# Mutational analysis of a minibinder designed against PrGVORF18

The target was PrGVORF18, from Betabaculovirus.

Target sequence: MLSLSINVQNNIIPILYVNDKIYFGLTEIQEYFNLTYNNCYIDSFKCGDIVNETTKFDNNKLFITETGLVLLLERKNIHYNCYWFIISIAKNVINSFNNNENNTCDDDAVISILKTIDDNVKIIKDYVTVMPV

Starting binder sequence: SSRTLRIFLRLQQRRIREALRRAGDDADSPVVVNITIDADVLAALQADADDLGGAEEGLEIEVERLRRRR

Computed backbone of the complex, before any changes:
Amino acid sequence: MLSLSINVQNNIIPILYVNDKIYFGLTEIQEYFNLTYNNCYIDSFKCGDIVNETTKFDNNKLFITETGLVLLLERKNIHYNCYWFIISIAKNVINSFNNNENNTCDDDAVISILKTIDDNVKIIKDYVTVMPV
Amino acid sequence: SSRTLRIFLRLQQRRIREALRRAGDDADSPVVVNITIDADVLAALQADADDLGGAEEGLEIEVERLRRRR
Repeated sequence: MLSLSINVQNNIIPILYVNDKIYFGLTEIQEYFNLTYNNCYIDSFKCGDIVNETTKFDNNKLFITETGLVLLLERKNIHYNCYWFIISIAKNVINSFNNNENNTCDDDAVISILKTIDDNVKIIKDYVTVMPV
Repeated sequence: SSRTLRIFLRLQQRRIREALRRAGDDADSPVVVNITIDADVLAALQADADDLGGAEEGLEIEVERLRRRR
């Protein structure tokens, strides 16, 4: 398991990498983007359901996947250019964690970012097309 | 490509490797990495994001592929 924190202007966003999946702290994402709502449509996961080990987080703390993050923010009209760096930094750190010998980090980071952008835009397109009003 | 992100990550690379190495000395502890982005870096990252338009042409195809993975 990898635990990552991104501190953006005194807003600390926790990120967990578990079983080849990336999870973002839901409350911190909502606070950073000033989202004050209770939304039952958000696919969220309890920390205790994500990890089998002791963490600094309460077992009931909610996390969202990368896909859930994109859907949440785009549904709130927050454009990808406002949050792409969070995903990109997380993926770069994860690549470093998985490949300690890789010295071409910036090239791999660019490829990973482009792939992430491609994946996330396609999810947004499908969500907007089929989601009831 | 984002030049700001590339430069920032290159500057952070040594710190990330050192954090991963130290955490590897304790097999019972999770690996912890902390990244700090100040206002100047954030503004530069957001300015560079406007230049990501070239990647949008392929993005619509890949969103469907990612949805299927869920």

All structures were computed, and all effects came from comparing predicted interfaces rather than from measurement.

## 1. Trial of p.Arg70Leu

The mutation p.Arg70Leu made the binder's last residue, in a loop, hydrophobic. The starting design, which served as the first reference, could not be placed reliably on the target, so Arg70 had no assignable partners. Relative to the reference, predicted affinity was neither raised nor lowered. The placement remained uncertain, and the mutation was not kept.

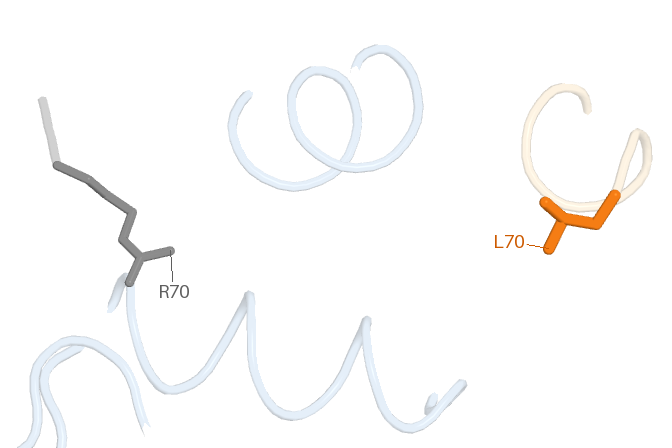
Superimposed binders at p.Arg70Leu, with the old side chain gray and the new one orange; target residues, blue in close-ups, are too distant to appear here. These views use one predicted model apiece and draw its polar contacts as dashes; the description keeps to bonds found in a majority of the models.

## 2. Trial of p.Arg65Lys/p.Arg67Val

This pair preserved a positive charge in the binder's second strand and removed one from the following loop. Neither arginine had dependable contacts. The mutations were expected to leave affinity about the same. No defined binding mode emerged, and both were set aside.

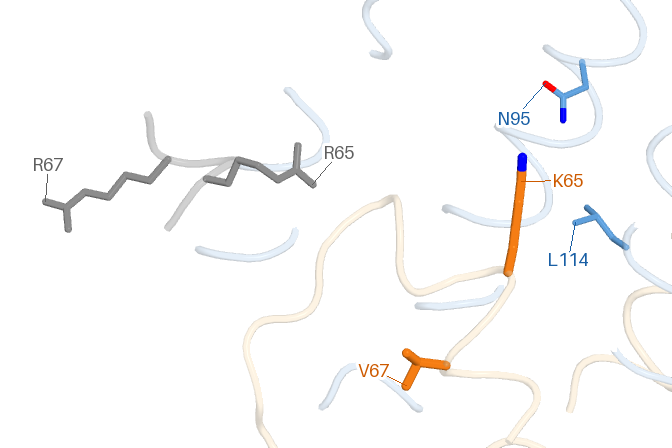
Superimposed binders at p.Arg65Lys/p.Arg67Val, with target Asn95 and Leu114.

## 3. Trial of p.Ile37Gln

Binder Ile37, a first-strand residue of undetermined contacts, was exchanged for a polar amide. Introduced into the reference, p.Ile37Gln produced a loss in predicted binding and was rejected. With neither complex reliably modelled, contacts could not explain the loss.

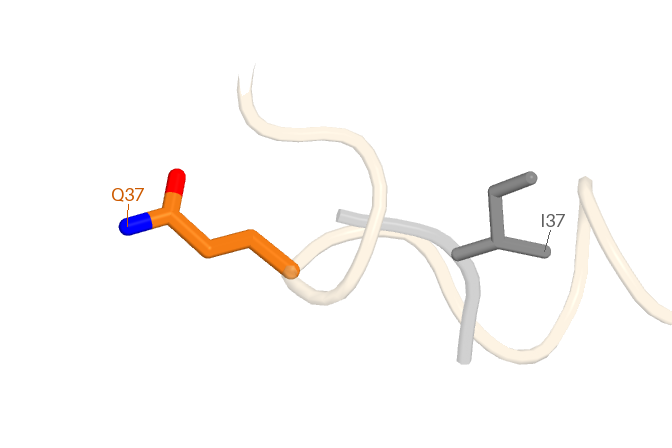
Superimposed binders at p.Ile37Gln, with no target residue near enough to be drawn.

## 4. Trial of p.Ile35Ala

In the same strand, p.Ile35Ala cut a branched side chain, also without assignable partners, down to a methyl group. Computed affinity was lowered relative to the reference, and isoleucine stayed. The binder's position was still unresolved, although alanine's smaller surface and weaker preference for strands may have contributed.

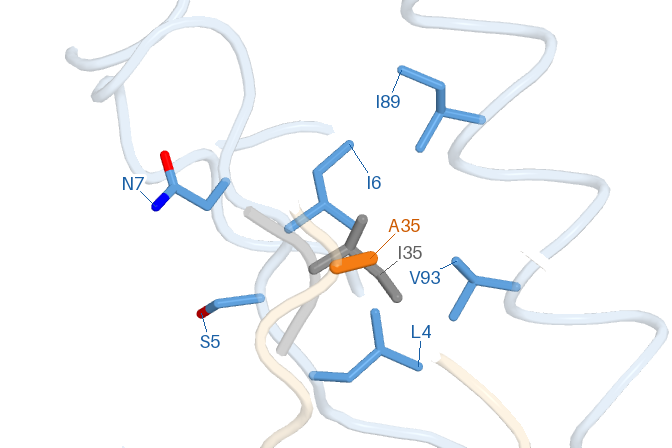
The p.Ile35Ala site, with target Leu4 to Asn7, Ile89 and Val93.

## 5. Trial of p.Leu9Tyr/p.Arg67Tyr

Tyrosines replaced Leu9 in the binder's first helix and Arg67 in its terminal loop, neither of which had established contacts. The pair was expected to leave affinity essentially unchanged. The aromatic rings did not settle the binder on the target, and the starting design remained the reference.

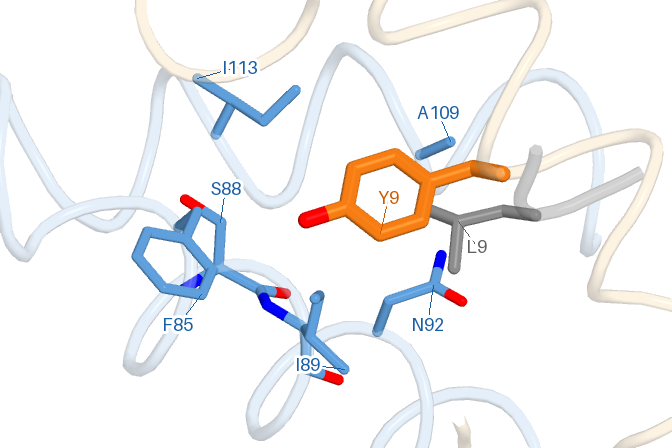
The p.Leu9Tyr site, with target Phe85, Ser88, Ile89, Asn92, Ala109 and Ile113.

## 6. Trial of p.Leu5Gln

Binder Leu5, whose partners were likewise unknown, lay near the start of the first helix. Introducing p.Leu5Gln produced a gain in predicted binding, and the variant became the reference.

The complex could now be modelled with confidence, with binder Gln5 resting against target Trp84. Glutamine may suit this site because its methylene groups can meet an aromatic ring while its amide stays hydrated. Without a dependable earlier structure, that explanation remained tentative.

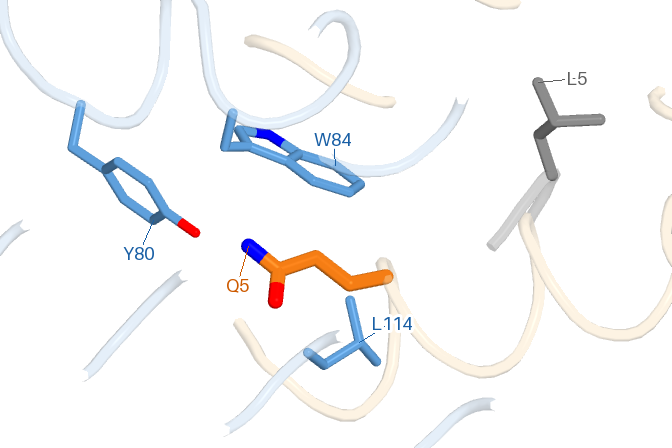
Superimposed binders at p.Leu5Gln, with target Tyr80, Trp84 and Leu114.

## 7. Trial of p.Leu42Phe/p.Leu45Val

In the binder's second helix, one leucine was enlarged and another shortened. Leu42 had touched target Val8, Gln9 and Phe85, while Leu45 had lain against target Trp84 and Phe85. Relative to the reference, predicted affinity was lowered, and the pair was discarded.

The binder no longer had a well-defined placement. Phenylalanine may have crowded its site, or valine, shorter and less favorable in helices, may have fitted the target's aromatic residues poorly. The trial could not separate these possibilities.

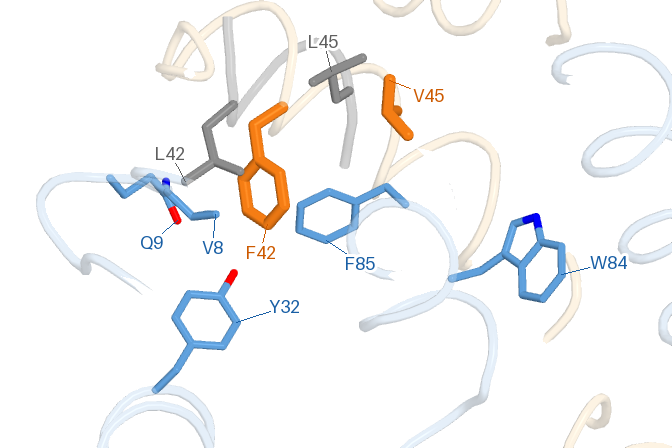
The p.Leu42Phe/p.Leu45Val sites, with target Val8, Gln9, Tyr32, Trp84 and Phe85.

## 8. Trial of p.Leu42His

Binder Leu42, next to target Val8, Gln9 and Phe85, was here changed alone. The mutation p.Leu42His was expected to raise affinity and was carried forward.

Histidine kept those neighbors and added a hydrogen bond to target Tyr32. Elsewhere, binder Arg6 and Ile37 gained contact with target Val110 and Val8, respectively, while binder Arg69 left target Thr54. The imidazole ring probably helped by combining packing with a polar interaction that neither leucine nor phenylalanine could offer.

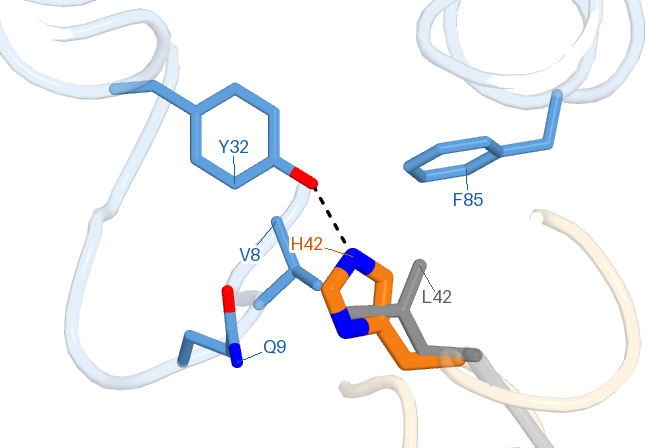
The p.Leu42His site, with target Val8, Gln9, Tyr32 and Phe85.

## 9. Trial of p.Asn34Asp

Asn34, in the binder's first strand, had formed a hydrogen bond with target Ser5. Introduced into the reference, p.Asn34Asp produced a large loss in modelled binding and was rejected.

Aspartate still bonded to target Ser5. However, binder Ile37 lost target Ile6 and Phe85, and binder Gln5 lost target Leu114, while binder Phe8 and Gln46 gained target Phe85 and the Cys82 backbone, respectively. These shifts did not clearly explain so large an effect. One possible cause was the cost of partly burying a negative charge beside the target's strand.

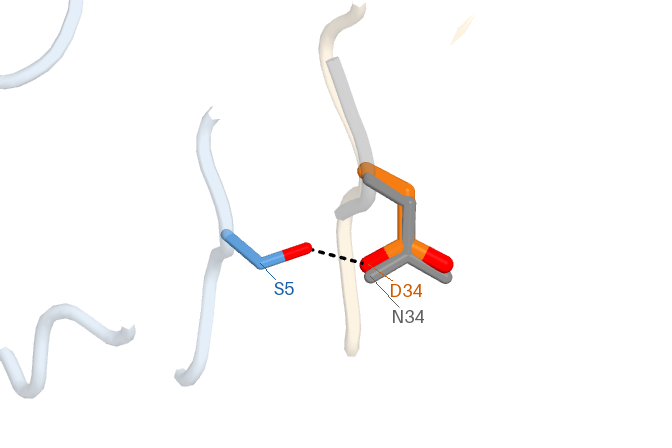
The p.Asn34Asp site, with target Ser5.

## 10. Trial of p.Arg6Lys

The mutation p.Arg6Lys conserved the charge of a first-helix residue that had leaned on target Val110 and Leu114. Predicted affinity was neither raised nor lowered, and the reference stood. Lysine retained only the Leu114 contact, which suggested that arginine's particular shape mattered little here.

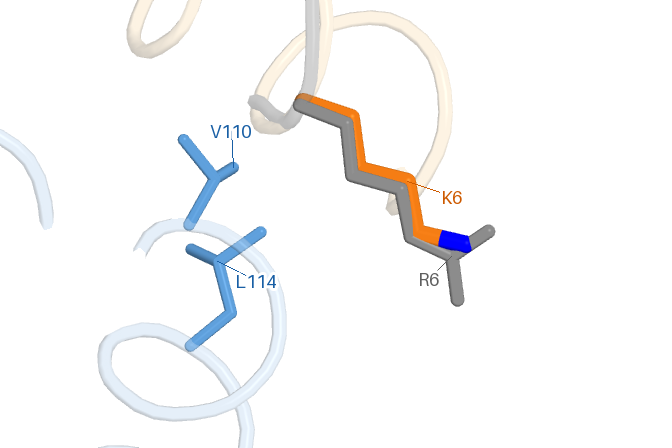
The p.Arg6Lys site, with target Val110 and Leu114.

## 11. Trial of p.Ile16Leu

Further along the first helix, binder Ile16 had contacted target Asn92 and Val93. The isomeric exchange p.Ile16Leu was expected to raise affinity greatly, and it entered the reference.

Leucine itself kept only target Val93, but binder Val33 reached target Phe97, and binder Gln46 met target Cys82 and hydrogen-bonded to its backbone. Binder Arg6, Leu20 and Ile37 lost target Leu114, Ser96 and Ile6, respectively. The benefit may have come from leucine's greater helix propensity and a better seating of the whole binder, since the local contacts alone did not account for it.

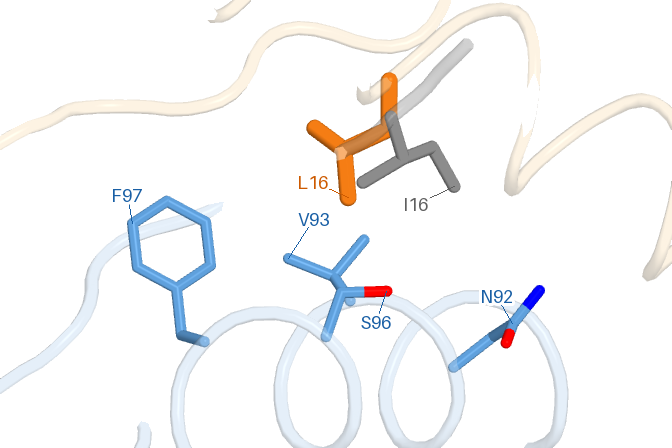
The p.Ile16Leu site, with target Asn92, Val93, Ser96 and Phe97.

## 12. Trial of p.Gln12Leu

Binder Gln12, in the first helix, had packed against target Ile89 and Asn92 and hydrogen-bonded to the latter. Introducing p.Gln12Leu produced no net change in predicted binding, so glutamine was retained.

Leucine preserved the packing without the hydrogen bond, and binder Leu9 lost its packing against target Asn92. Either the bond contributed little or added hydrophobic burial made up for it.

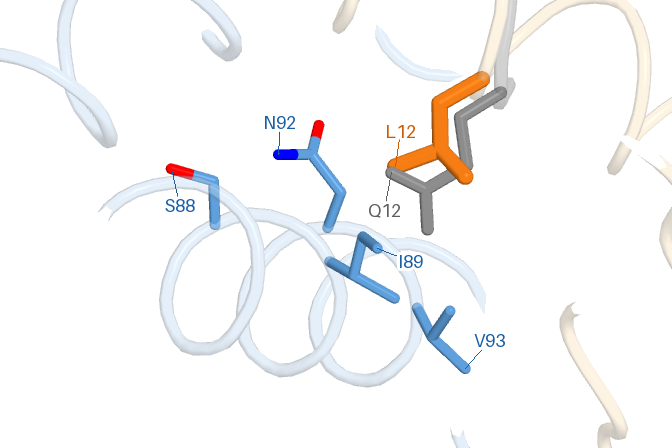
The p.Gln12Leu site, with target Ser88, Ile89, Asn92 and Val93.

## 13. Trial of p.Leu9Asn/p.Arg10Glu

These first-helix mutations made one residue polar and reversed the charge of the next. Binder Leu9 had nestled among target Ser88, Asn92, Val110 and Leu114, and binder Arg10 had formed a salt bridge with target Asp107. Computed affinity was lowered relative to the reference, and neither mutation was kept.

Binder Asn9 traded that packing for a hydrogen bond to target Ser88, alongside a backbone-mediated bond to Asn92, while binder Glu10 found no lasting partner. Binder Gln5 and Gln46 also lost packing against target Leu114 and Cys82, respectively. Reduced hydrophobic contact and repulsion from target Asp107 were both plausible causes, but neither was isolated.

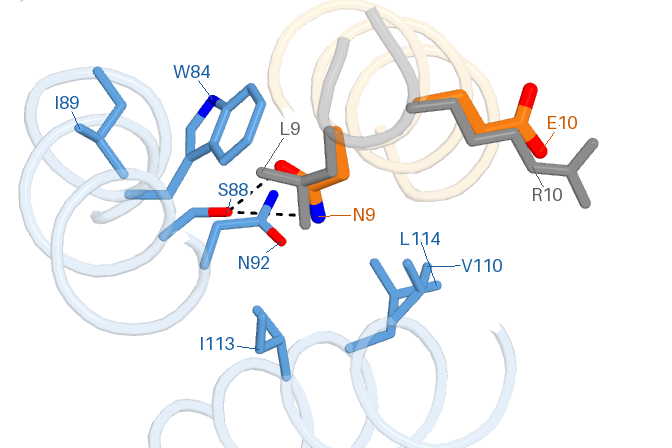
The p.Leu9Asn/p.Arg10Glu sites, with target residues including Ser88, Asn92, Val110 and Leu114.

## 14. Trial of p.Gln13Arg/p.Gln46Met

A glutamine was replaced in each binder helix. Gln13 had hydrogen-bonded to target Asn92, and Gln46 had touched target Cys82 and bonded to its backbone. Together, the mutations were expected to raise affinity, and both were carried forward.

Binder Arg13 hydrogen-bonded to target Asn92, Asn95 and Ser96 and formed a salt bridge with target Asp106, as binder Arg17 now also did. Binder Met46 gave up the backbone bond but lay against both target Cys82 and Phe85. Each appeared to match its surroundings, arginine a polar, acidic patch and methionine a nonpolar one, although the gain could not be assigned to either alone.

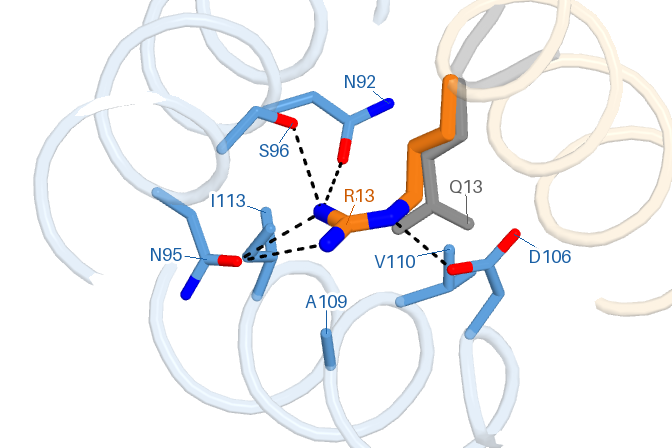
The p.Gln13Arg site, with target residues including Asn92, Asn95, Ser96 and Asp106.

## 15. Trial of p.Gln12Glu

In the updated reference, binder Gln12 sat against target Ile89 and Asn92, hydrogen-bonding to Asn92 and to the backbone of Ile89. Introducing p.Gln12Glu produced a large loss in predicted binding, and the variant was discarded.

The binder could no longer be positioned reliably. Because leucine had been tolerated here, albeit in an earlier reference, lost hydrogen bonding alone was an unlikely cause. More probably, this closely packed site could not accommodate an unpaired negative charge.

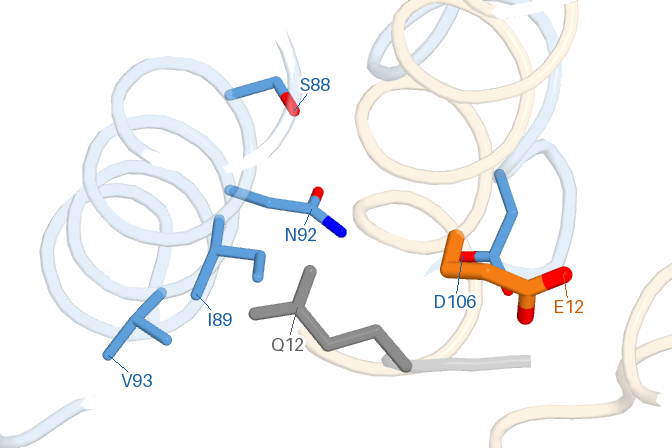
Superimposed binders at p.Gln12Glu, with target Ser88, Ile89, Asn92, Val93 and Asp106.

## 16. Trial of p.Ile35Val

The mutation p.Ile35Val shortened a first-strand residue that had touched target Ile89 and paired, backbone to backbone, with target Ser5 and Asn7. Predicted affinity was about level with that of the reference, which was retained.

Valine preserved these interactions. Binder Phe8 and Leu9 gained target Phe85 and Ile113, respectively, binder Gln12 exchanged its bond to the target Ile89 backbone for one to Ser88, and binder Arg10 lost packing against target Asp107. Given the earlier predicted loss with alanine, a branched hydrophobic side chain seemed to be what this position needed.

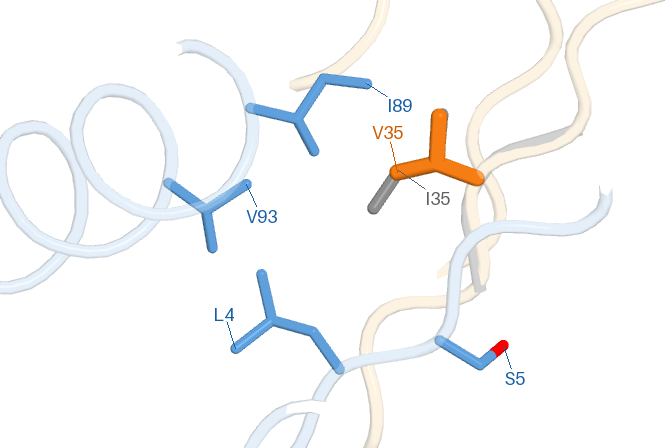
The p.Ile35Val site, with target Leu4, Ser5, Ile89 and Val93.

## Final design and target preferences

The best design was that of trial 14, carrying p.Leu5Gln/p.Gln13Arg/p.Ile16Leu/p.Leu42His/p.Gln46Met. Its interface was confidently modelled, and its predicted binding far exceeded that of the starting design.

Final binder sequence: SSRTQRIFLRLQRRRLREALRRAGDDADSPVVVNITIDADVHAALMADADDLGGAEEGLEIEVERLRRRR

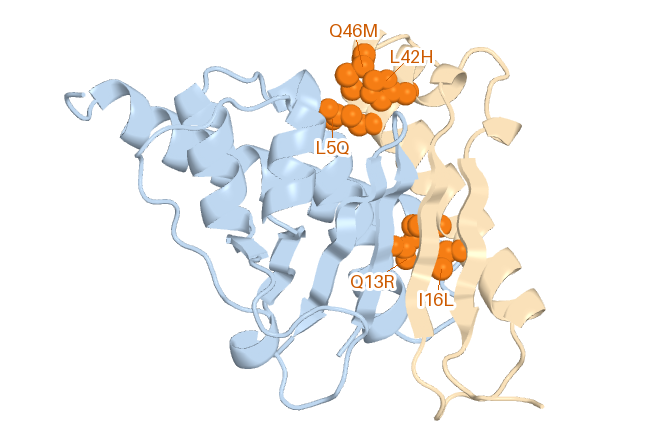
The whole final complex, with the target pale blue, the binder pale orange and side chains that differ from the start shown as orange spheres.

The predictions favored a first binder helix that combined hydrophobic packing with positive charge. Phe8, Leu9, Leu16 and Leu20 covered a target surface including Trp84, Ile89, Val93, Phe97, Val110 and Leu114, while binder Arg10, Arg13 and Arg17 engaged target Asp106 and Asp107. Glutamine was preferred to leucine at binder position 5, and leucine strongly to isoleucine at 16. Position 12 accepted glutamine or leucine, and position 6 arginine or lysine.

The binder's first strand paired with target Ser3, Ser5 and Asn7 through the backbones of Val33, Ile35 and Ile37. Here the predictions favored neutral asparagine at 34 and branched hydrophobic residues at 35 and 37. In the second helix, they favored His42, bonded to target Gln9 and Tyr32, with nonpolar Leu45 and Met46 over target Cys82, Trp84 and Phe85.

The changes most clearly disfavored were acidic residues at binder positions 12 and 34. The predictions also argued against alanine at 35, glutamine at 37, and the combinations p.Leu9Asn/p.Arg10Glu and p.Leu42Phe/p.Leu45Val.